Nanobody substitutions against Thermotoga Csm2

The target is the CRISPR system Cms protein Csm2 from Thermotoga: MEKENISLKKDVKELVREAERLSQELKKLKLNTTQLRKFHGYLTKIWSKYIYRKNEYSDHPEVFRKEILDDIHFMKIFLAYQVGRGQSGVEKLKETLEPLIDEIENGKDFEKFKKFYDAIVAYHKFYLSKENSEEDK

The starting nanobody, numbered sequentially along its chain: EVQLVESGGGVVQPGGSLRLSCAASGSISSIFLMAWYRQAPGKQRELVALITDRGNIKSADSVKGRFTISRVNAKDTVYLQMNSLRPEDTALYYCYMLEDLPDTFNPYWGQGTLVTVSS

The two are predicted to dock like this:
């Protein structure tokens, strides 16, 4: 199965399915929930700034690049650093997210990326709840 | 509430040296990463160098061997030693710090300090 074929050019339904598959794999790789949520917290701060001035960014791509896109690309540094720390499962997250980050050129691309990441977080939480309820405790 | 305060910028001749410093004006609980960025006129802001809480360093190829980043964790301070300065190093230099919190990372940006390299 070609896991690196995920692209923001796919429709949202397909992206959500890929997010579910990734979340199952990240669980198998024992990705720390804290790391996933930290990246989500950072992304959510950028998202809040984007949504507040969405129409301006749509009309002025140069402002979008300076104020939003550069911050999104900074996530690649976090991912690389956490791989260097030997955090379980982060290499798979990095391999998946970096090409998608590189595809972001405008607000619509960012909206798709945000939905994809939100879906990863949601499915990861779901599968952790399912695992806990299956344990004899 | 927390502000990053840069200092050390100025005018210098080619081949000269400057040392930039940046300190947080308040308490930051855990700083995971400190960095310097620069923006030359008409160009995009670019990473110059970063240093992590464990001492790992990454620098732009254009400054390797000439610029050295360092940090003093007890003072929440980052430095950039700039040697063998060239006219193309002329830029506004920004300090950046990333706080490591339980539920997120929190970025801080400085307002910038100007470095001018001219004969």
């Amino acid at each position: 199965m070609e896991k690196e074929n995920i692209s923001l050019k796919k429709d949202v339904k397909e992206l959500v399915r890929e997010a579910e598959r990734l979340s199952q794999e990240l669980k198998k790789l024992k990705l720390n929930t804290t790391q996933l949520r930290k990246f989500h917290g950072y992304l959510t701060k950028i998202w809040s700034k984007y949504i507040y001035r969405k129409n301006e960014y749509s009309d002025h791509p140069e402002v979008f690049r300076k104020e939003i896109l550069d911050d999104i690309h900074f996530m690649k540094i976090f991912l690389a650093y956490q791989v260097g720390r030997g955090q379980s499962g982060v290499e798979k997250l990095k391999e998946t997210l970096e090409p998608l980050i590189d595809e972001i050129e405008n607000g619509k691309d960012f909206e798709k990326f945000k939905k994809f990441y939100d879906a990863i977080v949601a499915y990861h939480k779901f599968y952790l709840s399912k695992e806990n309820s299956e344990e004899d405790k | 509430e927390v502000q990053l305060v840069e200092s050390g910028g100025g005018v210098v001749q080619p081949g000269g040296s400057l040392r930039l410093s940046c300190a947080a004006s308040g308490s930051i609980s855990s700083i995971f990463l400190m960095a310097w960025y620069r923006q030359a006129p008409g160009k995009q802001r670019e990473l110059v160098a970063l240093i992590t809480d464990r001492g790992n360093i990454k620098s732009a190829d254009s400054v390797k061997g000439r610029f050295t980043i360092s940090r003093v964790n007890a003072k929440d301070t980052v430095y950039l030693q700039m040697n063998s300065l060239r006219p193309e190093d002329t830029a506004l230099y920004y300090c950046y710090m990333l706080e490591d919190l339980p539920d997120t990372f929190n970025p801080y940006w400085g307002q910038g300090t100007l470095v001018t390299v001219s004969s």

All structures here are modelled, so every effect on binding is a prediction and none is a measurement.

1. What happens with R54Y in the nanobody's CDR2? The starting design has no reliable pose on the target, so R54 has no known partner.

Prediction: The substitution is damaging. Trading a positive charge for an aromatic ring leaves the pose uncertain, and no contact explains the decline. The starting sequence remains the working design.

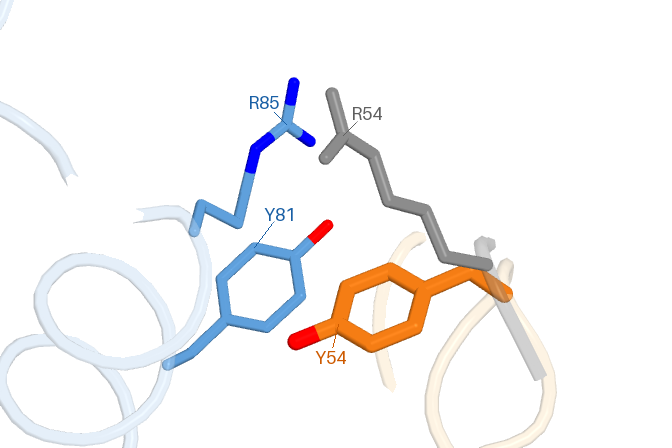
R54Y is shown near target Y81 and R85, with the old side chain in gray, the new one in orange and target residues in blue. Here and below, any dashes link polar atoms that lie close in one sampled model; the description keeps to bonds found in a majority of the models.

2. How does the nanobody fare with L50F in CDR2 plus L98E and F105Y in CDR3? None of the original residues has a dependable contact.

Prediction: This variant ranks worse and is set aside. It adds a ring, a negative charge and a hydroxyl at once, and with placement still uncertain, no single substitution can be blamed.

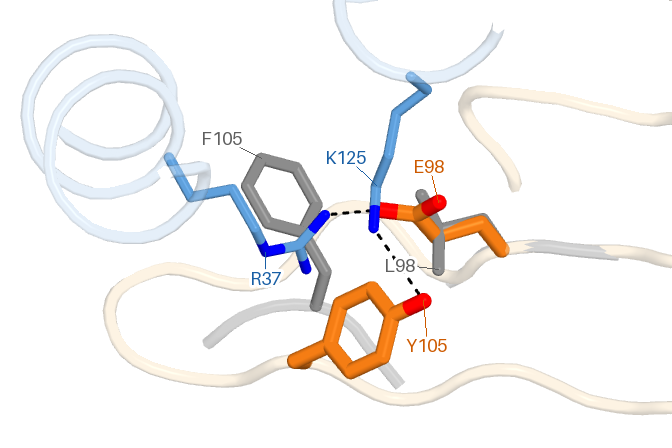
F105Y and L98E appear with target R37 and K125, the old binder overlaid on the new pose.

3. What follows from T52D in CDR2 together with L101T and T104F in CDR3? The partners of all three old residues are unknown.

Prediction: Computed binding goes down, so the working design stays. The model finds no convincing position for this variant either, leaving the cause open.

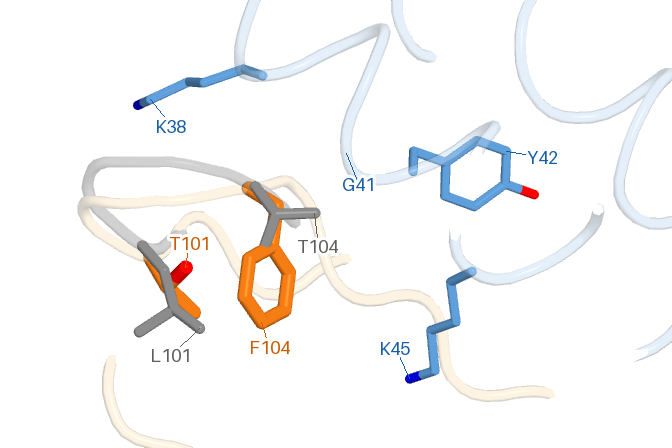
T104F and L101T are drawn with target K38, G41, Y42 and K45.

4. What does L98E do alone? The nanobody's hydrophobic L98, in CDR3, has no established target contact.

Prediction: It is predicted to be damaging and is dropped. A carboxylate is costly to bury, which could matter if this position faces a nonpolar surface, but the pose is too uncertain to tell.

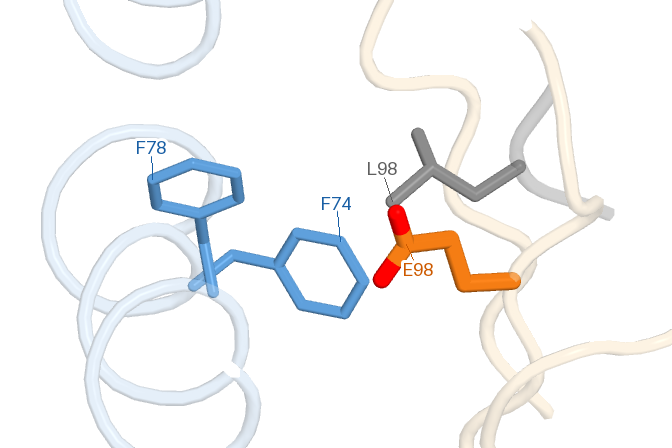
L98E is shown with target F74 and F78.

5. How do L98F, D100L and T104L affect the nanobody? All lie in CDR3, which has no settled position on the target.

Prediction: The variant ranks worse and is not kept. This more hydrophobic loop yields no trustworthy pose, and the separate effects of its substitutions are unknown.

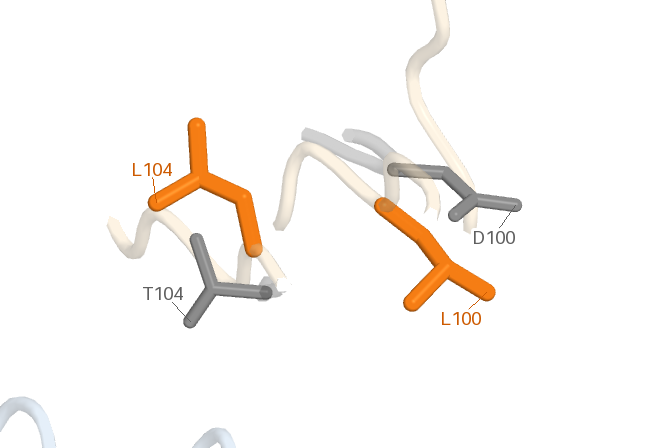
T104L and D100L appear with the old binder overlaid on the new pose and no target residue near enough to draw.

6. What comes of T104I alone? The CDR3 threonine, which has no assigned partner, keeps its branched shape but loses its hydroxyl.

Prediction: Computed binding goes down, and the threonine stays. The hydroxyl may be useful, although no reliable contacts are available here to support that reading.

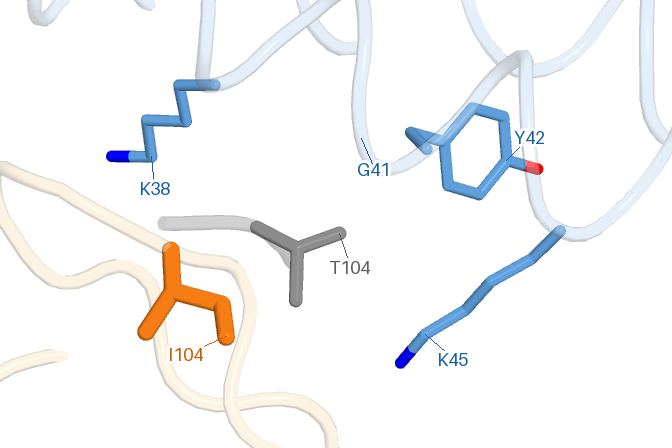
T104I is drawn with target K38, G41, Y42 and K45.

7. What about R54L in CDR2 with D103P in CDR3? Neither charged residue has a known contact with the target.

Prediction: The pair is damaging, leaving the working design unchanged. Two charges disappear and proline restricts the loop's backbone, but the pose remains unresolved and so does the reason.

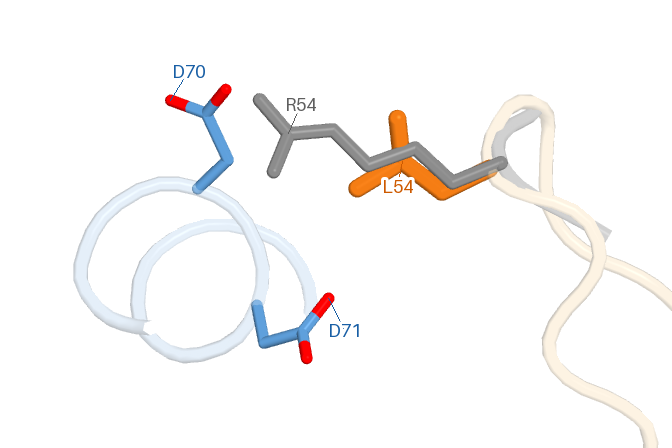
R54L appears with target D70 and D71, the old binder overlaid on the new pose.

8. How does F32H in CDR1 combine with L101W and T104R in CDR3? What the old residues touch cannot be established.

Prediction: The combination ranks worse and is discarded. The polar histidine and bulkier CDR3 side chains bring no dependable placement, so contacts offer no explanation.

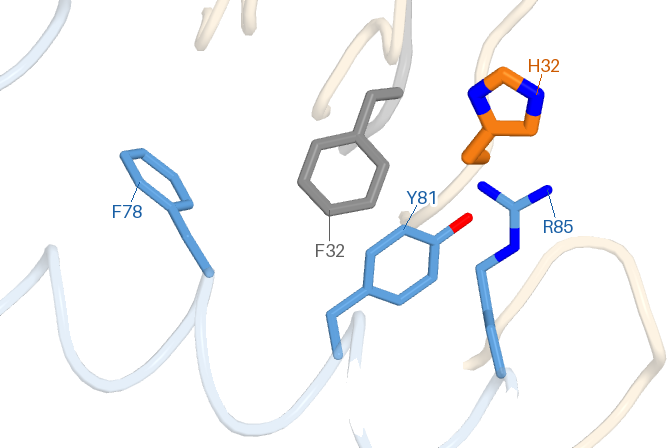
F32H is shown with target F78, Y81 and R85.

9. What does L98A do? It cuts the CDR3 leucine, whose partners are undetermined, back to a methyl group.

Prediction: The substitution is advantageous, and this variant becomes the working design. The nanobody now has a credible pose, with A98 resting against target F78. A nonpolar group suits that aromatic neighbor and fits the poor showing of glutamate. Alanine may let the loop settle where leucine does not, though this need not mean the site accepts only small residues.

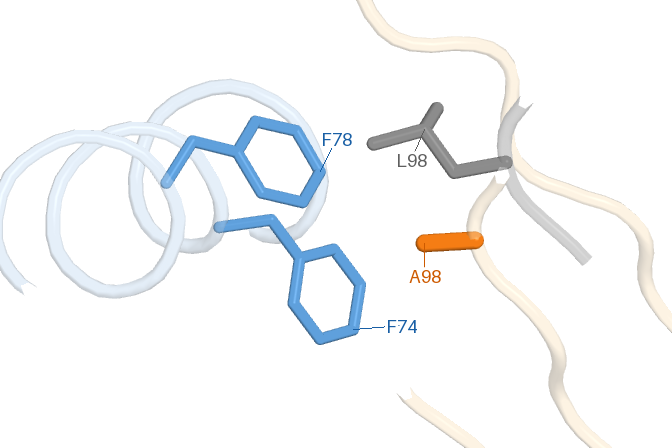
L98A is drawn with target F74 and F78.

10. What happens when R54Y and A98F are made together? The nanobody's R54 hydrogen-bonds to the backbone of target G84 and lies against R85, while its A98 touches target F78.

Prediction: Computed binding goes down, so the working design retains R54 and A98. The pose becomes uncertain again. Adding two large rings while removing the arginine's hydrogen bond may unsettle this arrangement, but neither substitution is tested separately in this background.

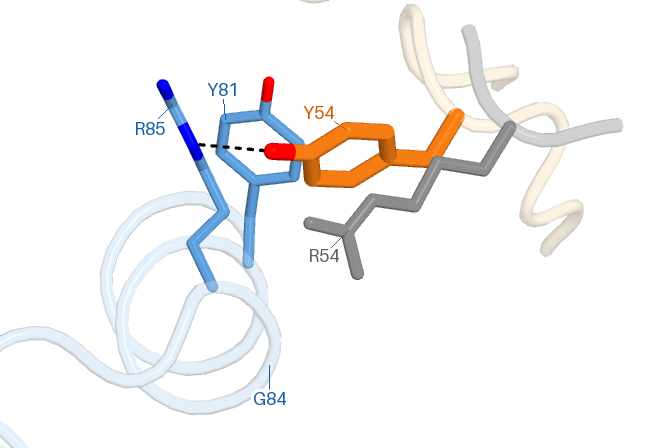
R54Y is shown with target Y81, G84 and R85.

11. How do D100E, L101H and N106Q change CDR3's performance? The nanobody's D100 forms salt bridges with target K38 and R85, the backbone of its L101 hydrogen-bonds to K38, and its N106 hydrogen-bonds to target K45.

Prediction: The variant ranks better, and all three substitutions enter the working design. E100 preserves the salt bridges, packs against K38 and adds a hydrogen bond to target Q82. Q106 maintains the bond to K45, whereas H101 only grazes K38, and the nanobody's F105 loses contact with Q82. Glutamate's extra reach plausibly suits this basic, polar patch, but the gain belongs to the set as a whole.

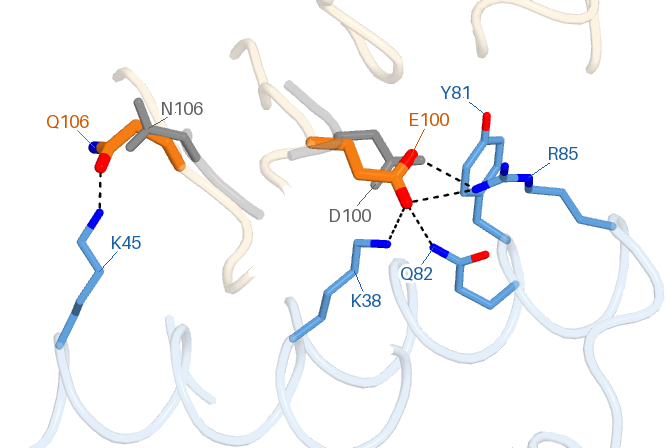
D100E and N106Q are drawn with target K38, K45, Y81, Q82 and R85.

12. What is the effect of I31R in CDR1 with A98F in CDR3? The nanobody's I31 makes no consistent target contact, and its A98 sits against target F78.

Prediction: The pair is predicted to be advantageous and is carried forward. F98 spreads across target I77, F78 and Y81, while R31 lies against target R85 despite their shared positive charge. The nanobody's F32 stops packing on F78 and Y81 and instead hydrogen-bonds to Y81 through its backbone. Its D53 gains a salt bridge to R85, its F105 returns to target Q82, and its Q44 leaves target R65. Fuller coverage of the hydrophobic patch is a plausible benefit, but neither substitution is isolated. F98 also occurs in variants 5 and 10, so its value probably depends on its surroundings.

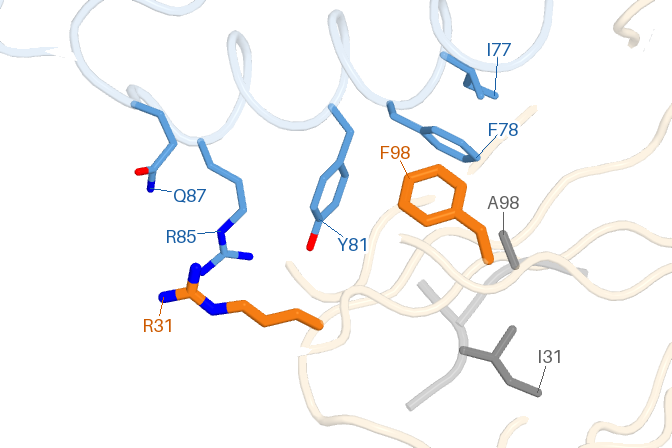
A98F and I31R appear with target I77, F78, Y81, R85 and Q87.

13. What does R54Y do in the present working design? The nanobody's R54 now packs against target R85, placing like charges close together.

Prediction: Computed binding goes up, and Y54 joins the working design. The tyrosine hydrogen-bonds to the backbone of target Y81 and packs against Y81, G84 and R85. It probably relieves repulsion while supplying a broad contact surface. The same substitution appears in the poorer variants 1 and 10, suggesting that it pays off only once the neighboring residues position CDR2 suitably.

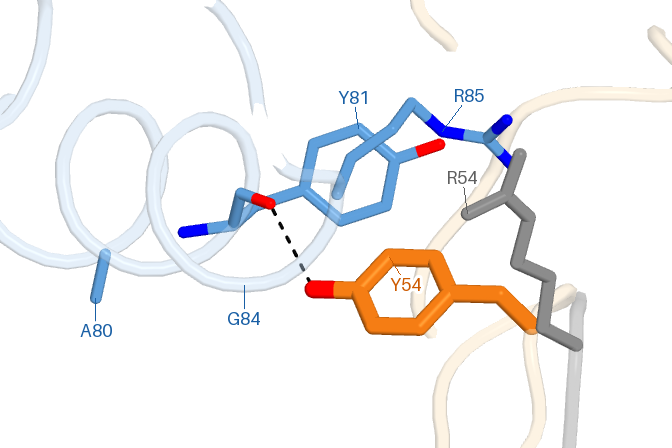
R54Y is drawn with target A80, Y81, G84 and R85.

14. How does T104D fare? The nanobody's T104, in CDR3, hydrogen-bonds to the backbone of target Y42.

Prediction: It ranks worse, so threonine is retained. D104 packs on target G41 and forms a salt bridge with K45, but the bond to Y42 disappears. Threonine's hydroxyl can donate a hydrogen bond, which a charged carboxylate cannot, and the exchange apparently costs more than the salt bridge returns. The isoleucine of variant 6 also lacks that hydroxyl.

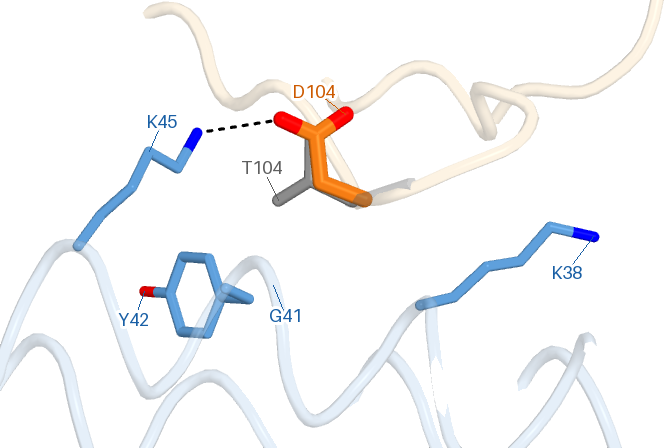
T104D is shown with target K38, G41, Y42 and K45.

15. What results from I57T in CDR2 with E100D and T104D in CDR3? The nanobody's I57 has no lasting target contact. Its E100 packs against target K38, forms a salt bridge with it and hydrogen-bonds to Q82, while its T104 bonds to the backbone of target Y42.

Prediction: The combination is damaging and is not adopted. T57 likewise finds no steady partner. D100 keeps the salt bridge and hydrogen bond but packs on target Y81 in place of K38, and D104 loses Y42 and only brushes K38 and K45. The nanobody's Q44 regains target R65, and its H101 backbone bonds to K38. T104D is a likely contributor, given variant 14, while the effects of the other two remain unresolved.

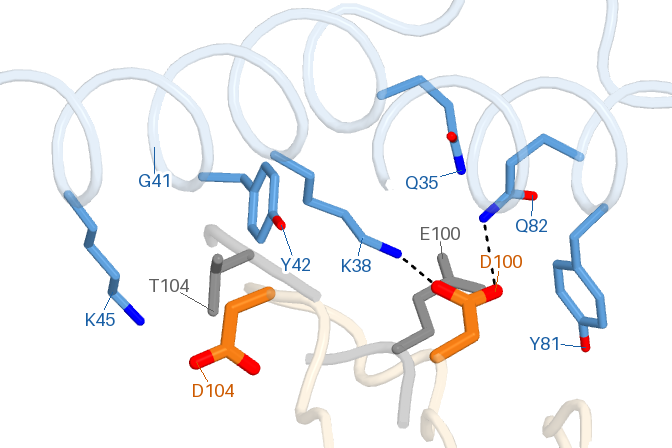
E100D and T104D are drawn with target Q35, K38, G41, Y42, K45, Y81 and Q82.

The best design overall is variant 13: EVQLVESGGGVVQPGGSLRLSCAASGSISSRFLMAWYRQAPGKQRELVALITDYGNIKSADSVKGRFTISRVNAKDTVYLQMNSLRPEDTALYYCYMFEEHPDTFQPYWGQGTLVTVSS

It differs from the start by I31R, R54Y, L98F, D100E, L101H and N106Q. Its predicted binding ranks far better, and its interface is modelled with confidence.

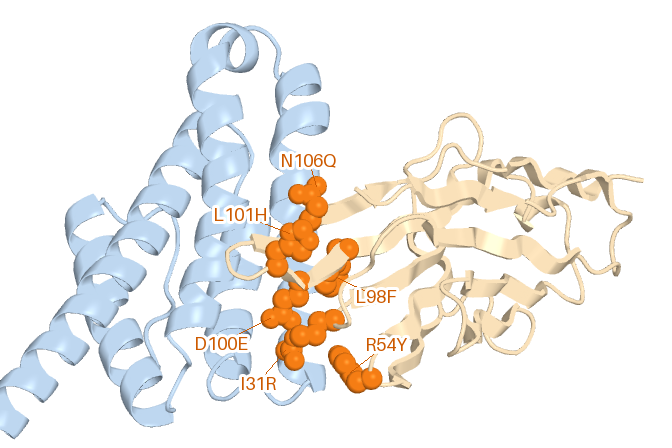
The whole final complex shows the target in pale blue, the binder in pale orange and side chains that differ from the start as orange spheres.

What does this target want from a binder? The predictions favor aromatic and nonpolar side chains over the helical patch formed by target F74, I77, F78 and Y81. The nanobody's F98 and L33 cover I77 and Y81, with F98 also reaching F78, while its Y37, Y96 and W109 meet F74. Its F105 spans target K38, F39, F78 and Q82.

Around that core, the models favor well-placed polar groups: the nanobody's acidic E100 at target K38 and Q82, its D53 at R85 and Y81, its Q106 amide at K45, and its T104 at the Y42 backbone. Once the pose is established, they prefer tyrosine to arginine at nanobody position 54 beside target R85, although nearby R31 shows that a like charge can be accommodated.

The predictions argue against glutamate at nanobody position 98 and against giving up T104, even for a salt bridge. They also caution against judging a large ring without its context, since F98 and Y54 each appear in both poorer and better variants.